Side-chain replacements in a minibinder against a CheX-like protein

The binder covers a surface made of two loops and their neighboring helices on a chemotaxis phosphatase CheX-like domain-containing protein from unclassified Desulfobacteraceae. One loop carries several phenylalanines, the other follows a methionine and a leucine, and acidic side chains lie around both. The target sequence, which may be one domain of the protein, is: MNDQVKKILSDVAVKTLEDLAFIFSFPEEEGDDIPVDSSVAVSVSFSGPFSGTLVIRISNQVLPELTANMLGVEEEETTIDQKNDALKETINVICGNLLPAIAGKEALFNINTPCIISDGESEIEEDGAKTDYVARLSIDDDQCDLFLFIDGKIPSSITQEVREND

The starting design is an 86-residue minibinder: VRLFRIRPDDSELRELFPEAYDKYEDEFAKLFGVFGEEALVRHLSYMLREEEFESIEEYLEAVERILEAGEAAVEKKEAYERRRRR

Co-folded model of the target and the binder:
Amino acid sequence: MNDQVKKILSDVAVKTLEDLAFIFSFPEEEGDDIPVDSSVAVSVSFSGPFSGTLVIRISNQVLPELTANMLGVEEEETTIDQKNDALKETINVICGNLLPAIAGKEALFNINTPCIISDGESEIEEDGAKTDYVARLSIDDDQCDLFLFIDGKIPSSITQEVREND
Amino acid sequence: VRLFRIRPDDSELRELFPEAYDKYEDEFAKLFGVFGEEALVRHLSYMLREEEFESIEEYLEAVERILEAGEAAVEKKEAYERRRRR
């Protein structure tokens, strides 16, 4: 049950990083959280047939490469605003591909504007709900994690399309 | 799972980005086999949305860097796959 949504999250994230930023990544089954002070996180919320929040947290060692690849500039030339914007674009694309992959291409979602998560904010650890799905991606010796939080449950009728294709 | 839609879409790259396509046609063809044309169009579109270029030469330099990043990614992936076969 959880494995299908987790696999979709991982597959979409891996493909998006490759397509959008030319970053090869590899899913890991286990891993420690990336320290807050050496990473950047962005959240995006959505609503529709089900609602929730997607969070991406990426190592400070990877974000300059991601940004430089997306803009066609040198890593040393990337600014903090460019890096934040590139990460926001990345999660937006992941979310836009993720939701139809879970719910089918006819499902309609409203996806809100992505927001940088401030240092010291504990949304990932202490939002009162467990992270429903986690994808941990290895990028060389660094890491990018995605956390999907679902309000309530994903309706069984929505996942029916996935079962028919399996 | 949605299959990547393949069309005679090297014409889309040529139509949207003619100077880049003409100069780097071979590089685009190599990356098209790995990432697909839709991904390359989105990538260049993001760059053009976020950057301002004062000359066609600046624009083509940015395109070249993007293509070099893509080639490096392909080579990393192939090297990783060779190690796994052993």
């Amino acid at each position: 049950m959880n494995d299908q949504v987790k696999k979709i999250l991982s597959d979409v994230a891996v493909k998006t990083l490759e397509d959008l930023a030319f970053i090869f990544s590899f899913p890991e089954e286990e891993g420690d959280d990336i320290p807050v002070d050496s990473s950047v996180a962005v959240s995006v919320s959505f609503s529709g047939p089900f609602s929730g929040t997607l969070v991406i947290r990426i190592s400070n060692q990877v974000l300059p490469e991601l940004t430089a690849n997306m803009l066609g500039v040198e890593e040393e030339e990337t600014t903090i605003d460019q890096k934040n914007d590139a990460l926001k674009e990345t999660i937006n694309v992941i979310c836009g591909n993720l939701l139809p992959a879970i719910a089918g291409k006819e499902a309609l979602f409203n996806i809100n504007t992505p927001c940088i998560i401030s240092d010291g904010e504990s949304e990932i650890e202490e939002d009162g709900a467990k992270t429903d799905y986690v994808a941990r991606l290895s990028i060389d010796d660094d890491q990018c994690d995605l956390f999907l939080f679902i309000d309530g449950k994903i309706p069984s009728s929505i996942t029916q399309e996935v079962r028919e294709n399996d | 799972v949605r299959l990547f839609r393949i069309r005679p879409d090297d014409s889309e790259l040529r139509e949207l980005f003619p100077e880049a396509y003409d100069k780097y046609e071979d590089e685009f063809a190599k990356l098209f086999g790995v990432f697909g044309e839709e991904a390359l169009v989105r990538h260049l579109s993001y760059m053009l949305r976020e950057e301002e270029f004062e000359s066609i030469e600046e624009y083509l330099e940015a395109v070249e860097r993007i293509l070099e990043a893509g080639e490096a990614a392909v080579e990393k992936k192939e090297a990783y796959e060779r190690r796994r076969r052993r």

All structures and effects described here come from computation, and none has been measured experimentally. Binder helix 3 lies against target D19 to F22 and N69 to L71 and reaches target D85 and E89. Helix 4 runs across both loops, with further contacts from binder F35 in helix 2 and E51 in a loop. Each step makes one replacement in the parent, meaning the best design so far. Target residues are labelled as such, and all others belong to the binder.

Step 1, Y80F in helix 4, leaves predicted affinity about the same. The tyrosine rests against target F26, and the phenylalanine touches both target F24 and F26. The hydroxyl appears to matter little beside these aromatic rings. The parent keeps Y80.

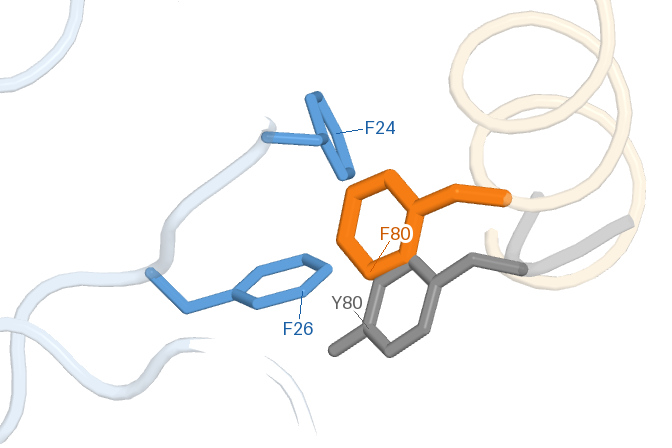
Y80F beside target F24 and F26, with the old side chain in gray, the new one in orange and target residues in blue. In every panel, a dashed line is a polar contact in that particular model; the text counts only contacts that most of the models share.

Step 2 makes E50Q in helix 3, and predicted affinity increases. The glutamate lies against target L71, with its negative charge close to that of target D85. Glutamine keeps the leucine contact and forms a hydrogen bond to the aspartate. A neutral amide of nearly the same shape probably turns a repulsion into an attraction. This design becomes the parent.

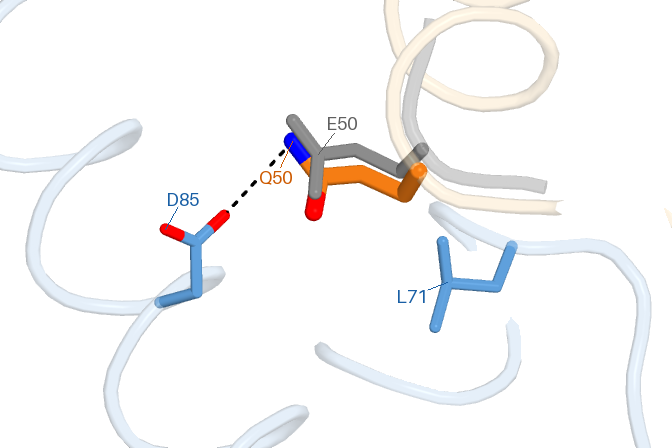
E50Q with target L71 and D85.

In step 3, A69L in helix 4 ranks level with the parent and is not retained. Alanine touches target N69, while leucine also reaches target F22. Elsewhere, H43 meets target L20, R83 meets target F26 and R84 forms a salt bridge with target E18, but F35 leaves target E18 and I66 leaves target L71. These gains and losses may offset one another.

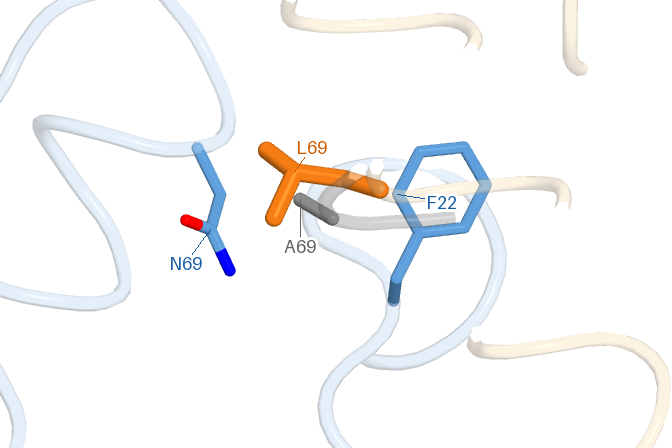
A69L next to target F22 and N69.

Step 4, F35R in helix 2, is computed to be strongly unfavorable. The phenylalanine sits against target E18 and F22. Arginine instead forms salt bridges with target E18 and D19, while lying against the like-charged target K15. F32 comes into contact with target D19 and F22, and A39 loses target D19. H43 trades its hydrogen bond to the backbone of target N69 for one to that of target D19, and leaves target M70. Charge repulsion and this rearrangement plausibly outweigh the new salt bridges, and F35 stays.

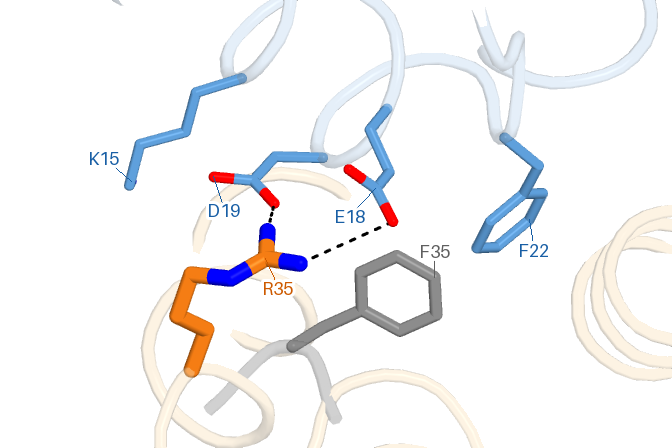
F35R among target K15, E18, D19 and F22.

With R65H in helix 4, step 5, the modelled interaction gets weaker. Arginine lies along target G72 and V73 and forms a salt bridge with target E74. The shorter histidine still touches target G72 and makes a hydrogen bond to target E74, but misses target V73. Hydrogen bonds from Y46 to the backbone of target A86 and from Q50 to target D85 also disappear, so part of the cost may arise on helix 3. The parent is unchanged.

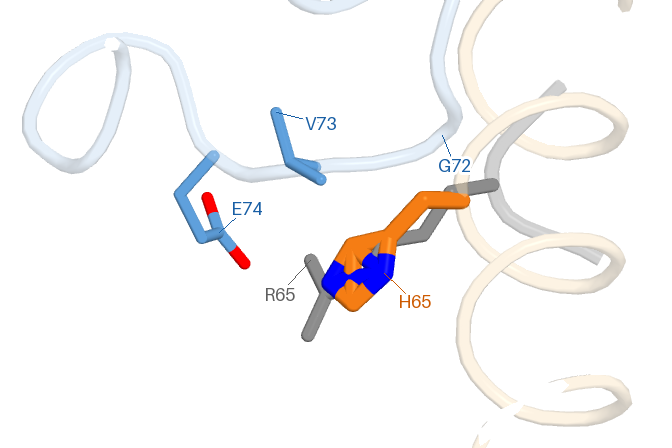
R65H with target G72, V73 and E74.

Step 6 places R65Y at the same position, and the design ranks worse than the parent. Tyrosine spreads over target A68, G72, V73 and E74 and forms a hydrogen bond to the backbone of target V73. The salt bridge is gone, and I66 no longer touches target L71. A rigid ring may suit this loop less well than a flexible chain, although the contacts do not establish the cause. R65 is retained.

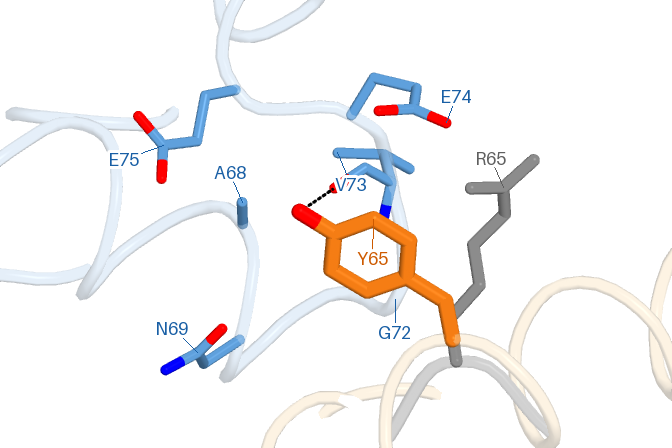
R65Y with target A68, N69 and G72 through E75.

Step 7, Y46E in helix 3, is expected to hurt binding. The tyrosine lies against target M70, L71 and E89, with hydrogen bonds to target D85 and the backbone of target A86. Glutamate touches only target M70 and E89 and brings a like charge close to the latter. Q50 also loses its bond to target D85, and F35 its contact with target E18. Reduced packing and an added acid on an acidic surface are the likely penalties. The replacement is discarded.

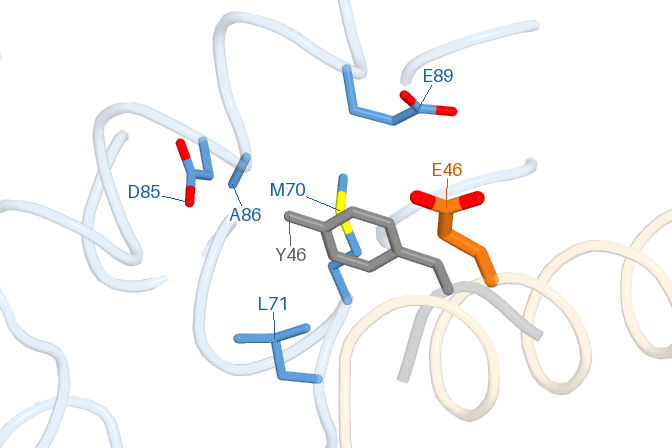
Y46E facing target M70, L71, D85, A86 and E89.

Step 8 introduces F35V in helix 2, with little effect on predicted affinity. Valine keeps the contact with target F22 and touches target D19 in place of target E18. Taken with the arginine result, this suggests that nonpolar character matters more here than an aromatic ring. The parent keeps its phenylalanine.

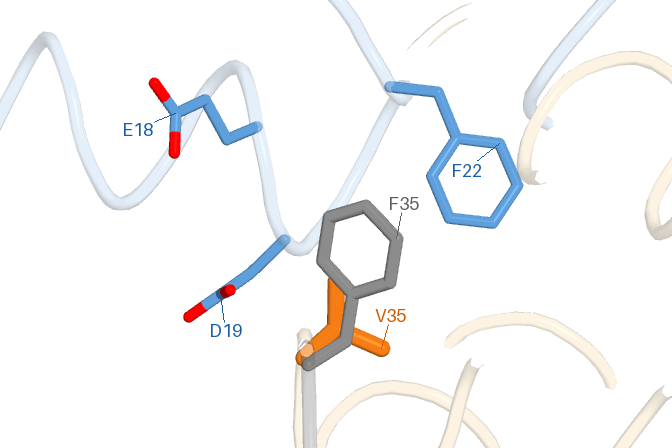
F35V beside target E18, D19 and F22.

R49H in helix 3, step 9, is computed to be roughly neutral and is not carried forward. Arginine forms a salt bridge with target E89, whereas histidine has no persistent contact with the target. The ion pair seems to contribute little, as often happens when water competes for both charges.

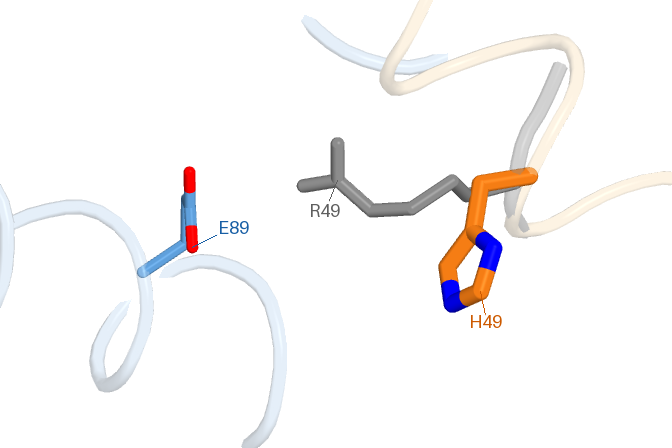
R49H and target E89.

In step 10, I66F in helix 4 leaves the modelled interaction about as strong as before. Isoleucine bridges target F22, L71 and G72, while phenylalanine touches only target F22. New contacts join F35 to target D19, H43 to target L20 and M47 to target G72. Meanwhile R42 leaves target L20, R49 loses its salt bridge and Q50 loses its hydrogen bond. The interface apparently accommodates the ring without net benefit, and I66 remains.

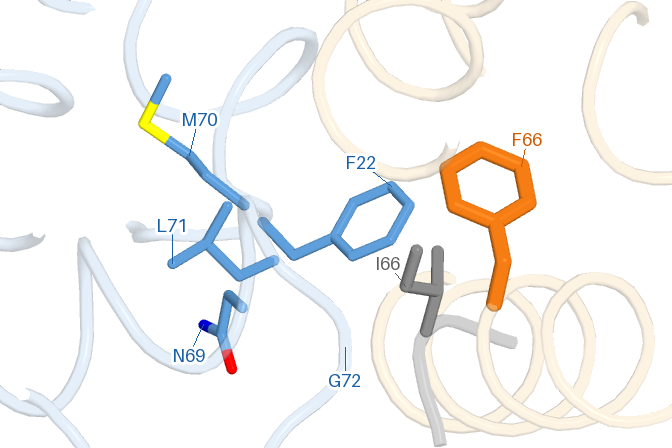
I66F with target F22 and N69 through G72.

Step 11, A62S in helix 4, ranks about the same as the parent. Both side chains touch target G72, and serine adds a hydrogen bond to its backbone. That bond may only repay the cost of removing water from the hydroxyl. Alanine is kept.

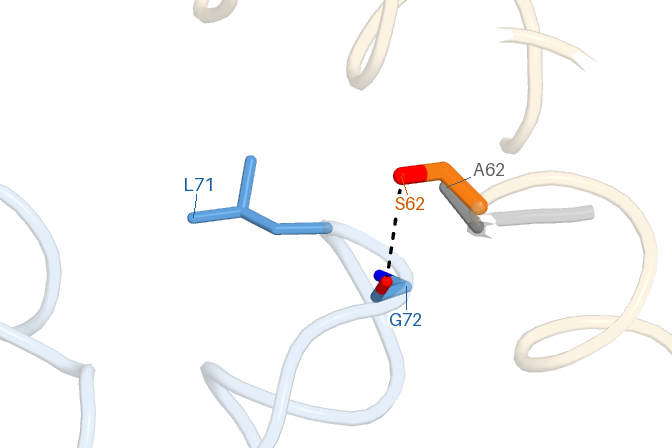
A62S near target L71 and G72.

Step 12 makes R83Y near the end of helix 4, and predicted affinity is essentially unchanged. Neither side chain holds a lasting contact with the target, which probably accounts for the result. The parent stays as it is.

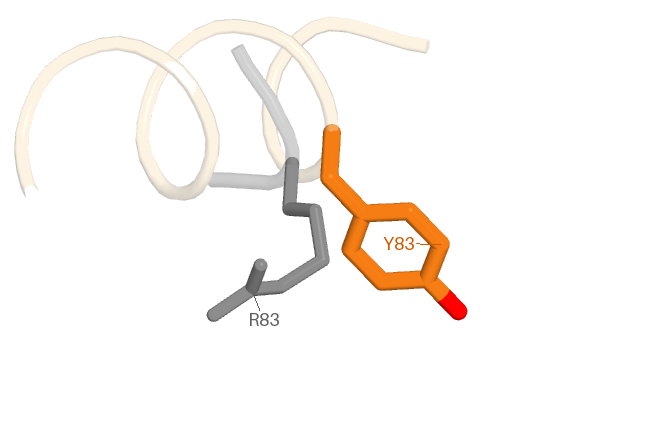
R83Y, with the old binder superimposed on the new pose and no target residue close enough to be drawn.

With A73F in helix 4, step 13, the modelled interaction gets stronger. Alanine reaches only target F22, whereas phenylalanine lies against target E18, F22, I23 and F24. F35 also gains a contact with target D19, and A69 with target F22. The ring probably covers nonpolar loop surface that a methyl group leaves open. This design, carrying Q50 and F73, becomes the parent.

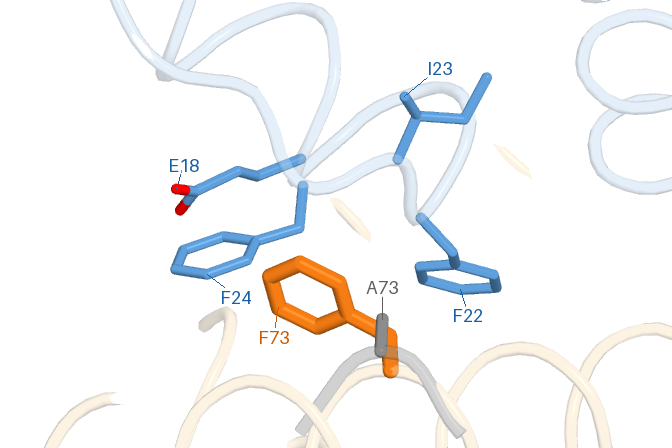
A73F against target E18, F22, I23 and F24.

Step 14, Y80L in helix 4, is expected neither to help nor to hurt. In this parent the tyrosine touches target F24 and F26, and leucine keeps only target F24. The contact with target F26 thus appears dispensable. Y80 is retained.

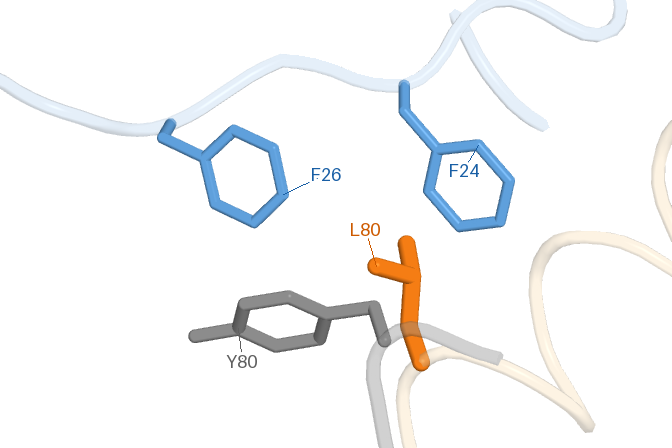
Y80L beside target F24 and F26.

In step 15, I66V in helix 4 makes no appreciable difference to predicted affinity and is not adopted. Valine, one carbon smaller, keeps target F22 but gives up target L71 and G72. Every side chain examined here is hydrophobic and touches target F22, which may be all this position needs.

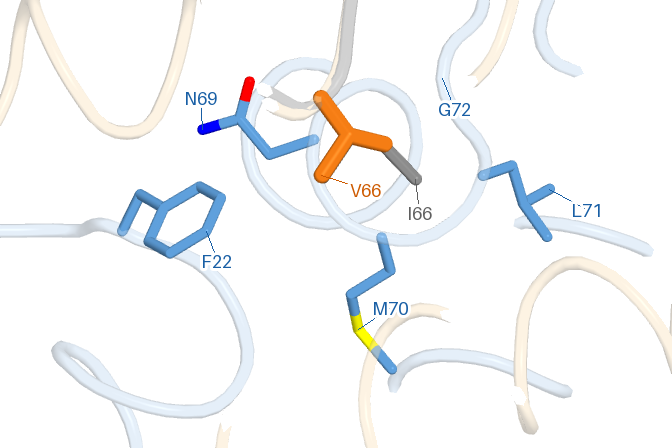
I66V with target F22 and N69 through G72.

Step 16, R65L in helix 4, ranks alongside the parent. Leucine preserves the contacts with target G72 and V73 without the salt bridge to target E74, and R42 loses its contact with target V93. The charge therefore seems unnecessary, and the poorer showing of histidine and tyrosine may reflect their shape, although they were placed in an earlier parent. R65 stays.

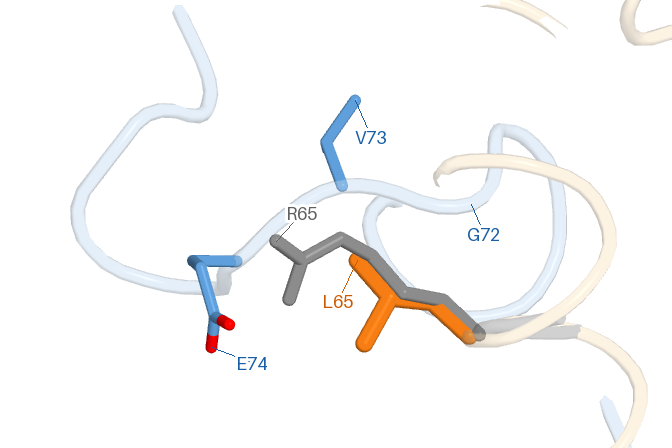
R65L along target G72, V73 and E74.

Step 17, E51R in the loop after helix 3, is computed to be favorable. Glutamate touches only target L71. Arginine keeps that contact, extends to target V73 and forms hydrogen bonds to the backbone of target L71 and G72. Its long side chain can donate hydrogen bonds to backbone carbonyls, as glutamate cannot, and its positive charge may also suit the acidic surroundings. The replacement is kept.

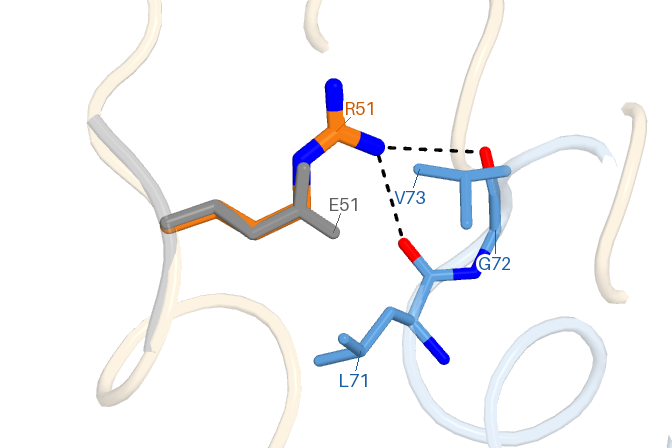
E51R with target L71, G72 and V73.

The best design overall combines E50Q, A73F and E51R. It ranks far better than the starting design, and its interface is predicted with confidence. Its sequence is: VRLFRIRPDDSELRELFPEAYDKYEDEFAKLFGVFGEEALVRHLSYMLRQREFESIEEYLEAVERILEAGEAFVEKKEAYERRRRR

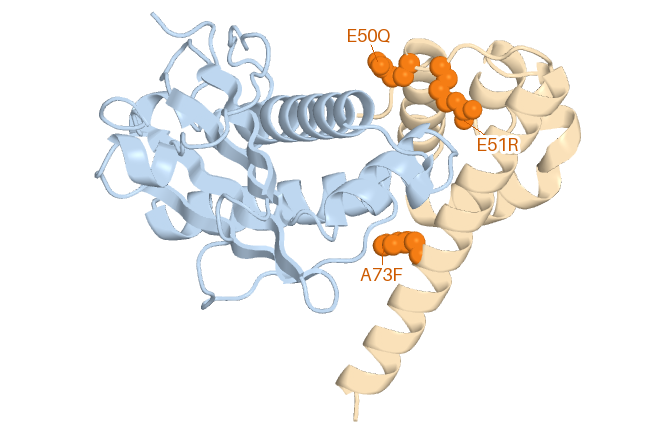
The final complex, with the target in pale blue, the binder in pale orange and the side chains changed by E50Q, E51R and A73F as orange spheres.

Against this target, the predictions favor a binder that covers both loops and keeps negative charge away from target D85 and E89. On helix 4, this means a large hydrophobic side chain, here phenylalanine, at position 73 over target F22 to F24. On helix 3, it means tyrosine at 46, combining packing with hydrogen bonds, and a neutral amide at 50 facing target D85. In the following loop, arginine at 51 supplies hydrogen bonds to the backbone of target L71 and G72. H43 also bonds to the backbone of target L20 and N69, although no replacement tests its contribution.

Positions 35 and 66 accept nonpolar side chains of different sizes against target F22, and position 65 accepts arginine or leucine. The replacements made at 49, 62, 69, 80 and 83 have little computed effect. The predictions disfavor glutamate at 46, histidine or tyrosine at 65 and, most strongly, arginine at 35 beside target K15, despite the salt bridges it forms.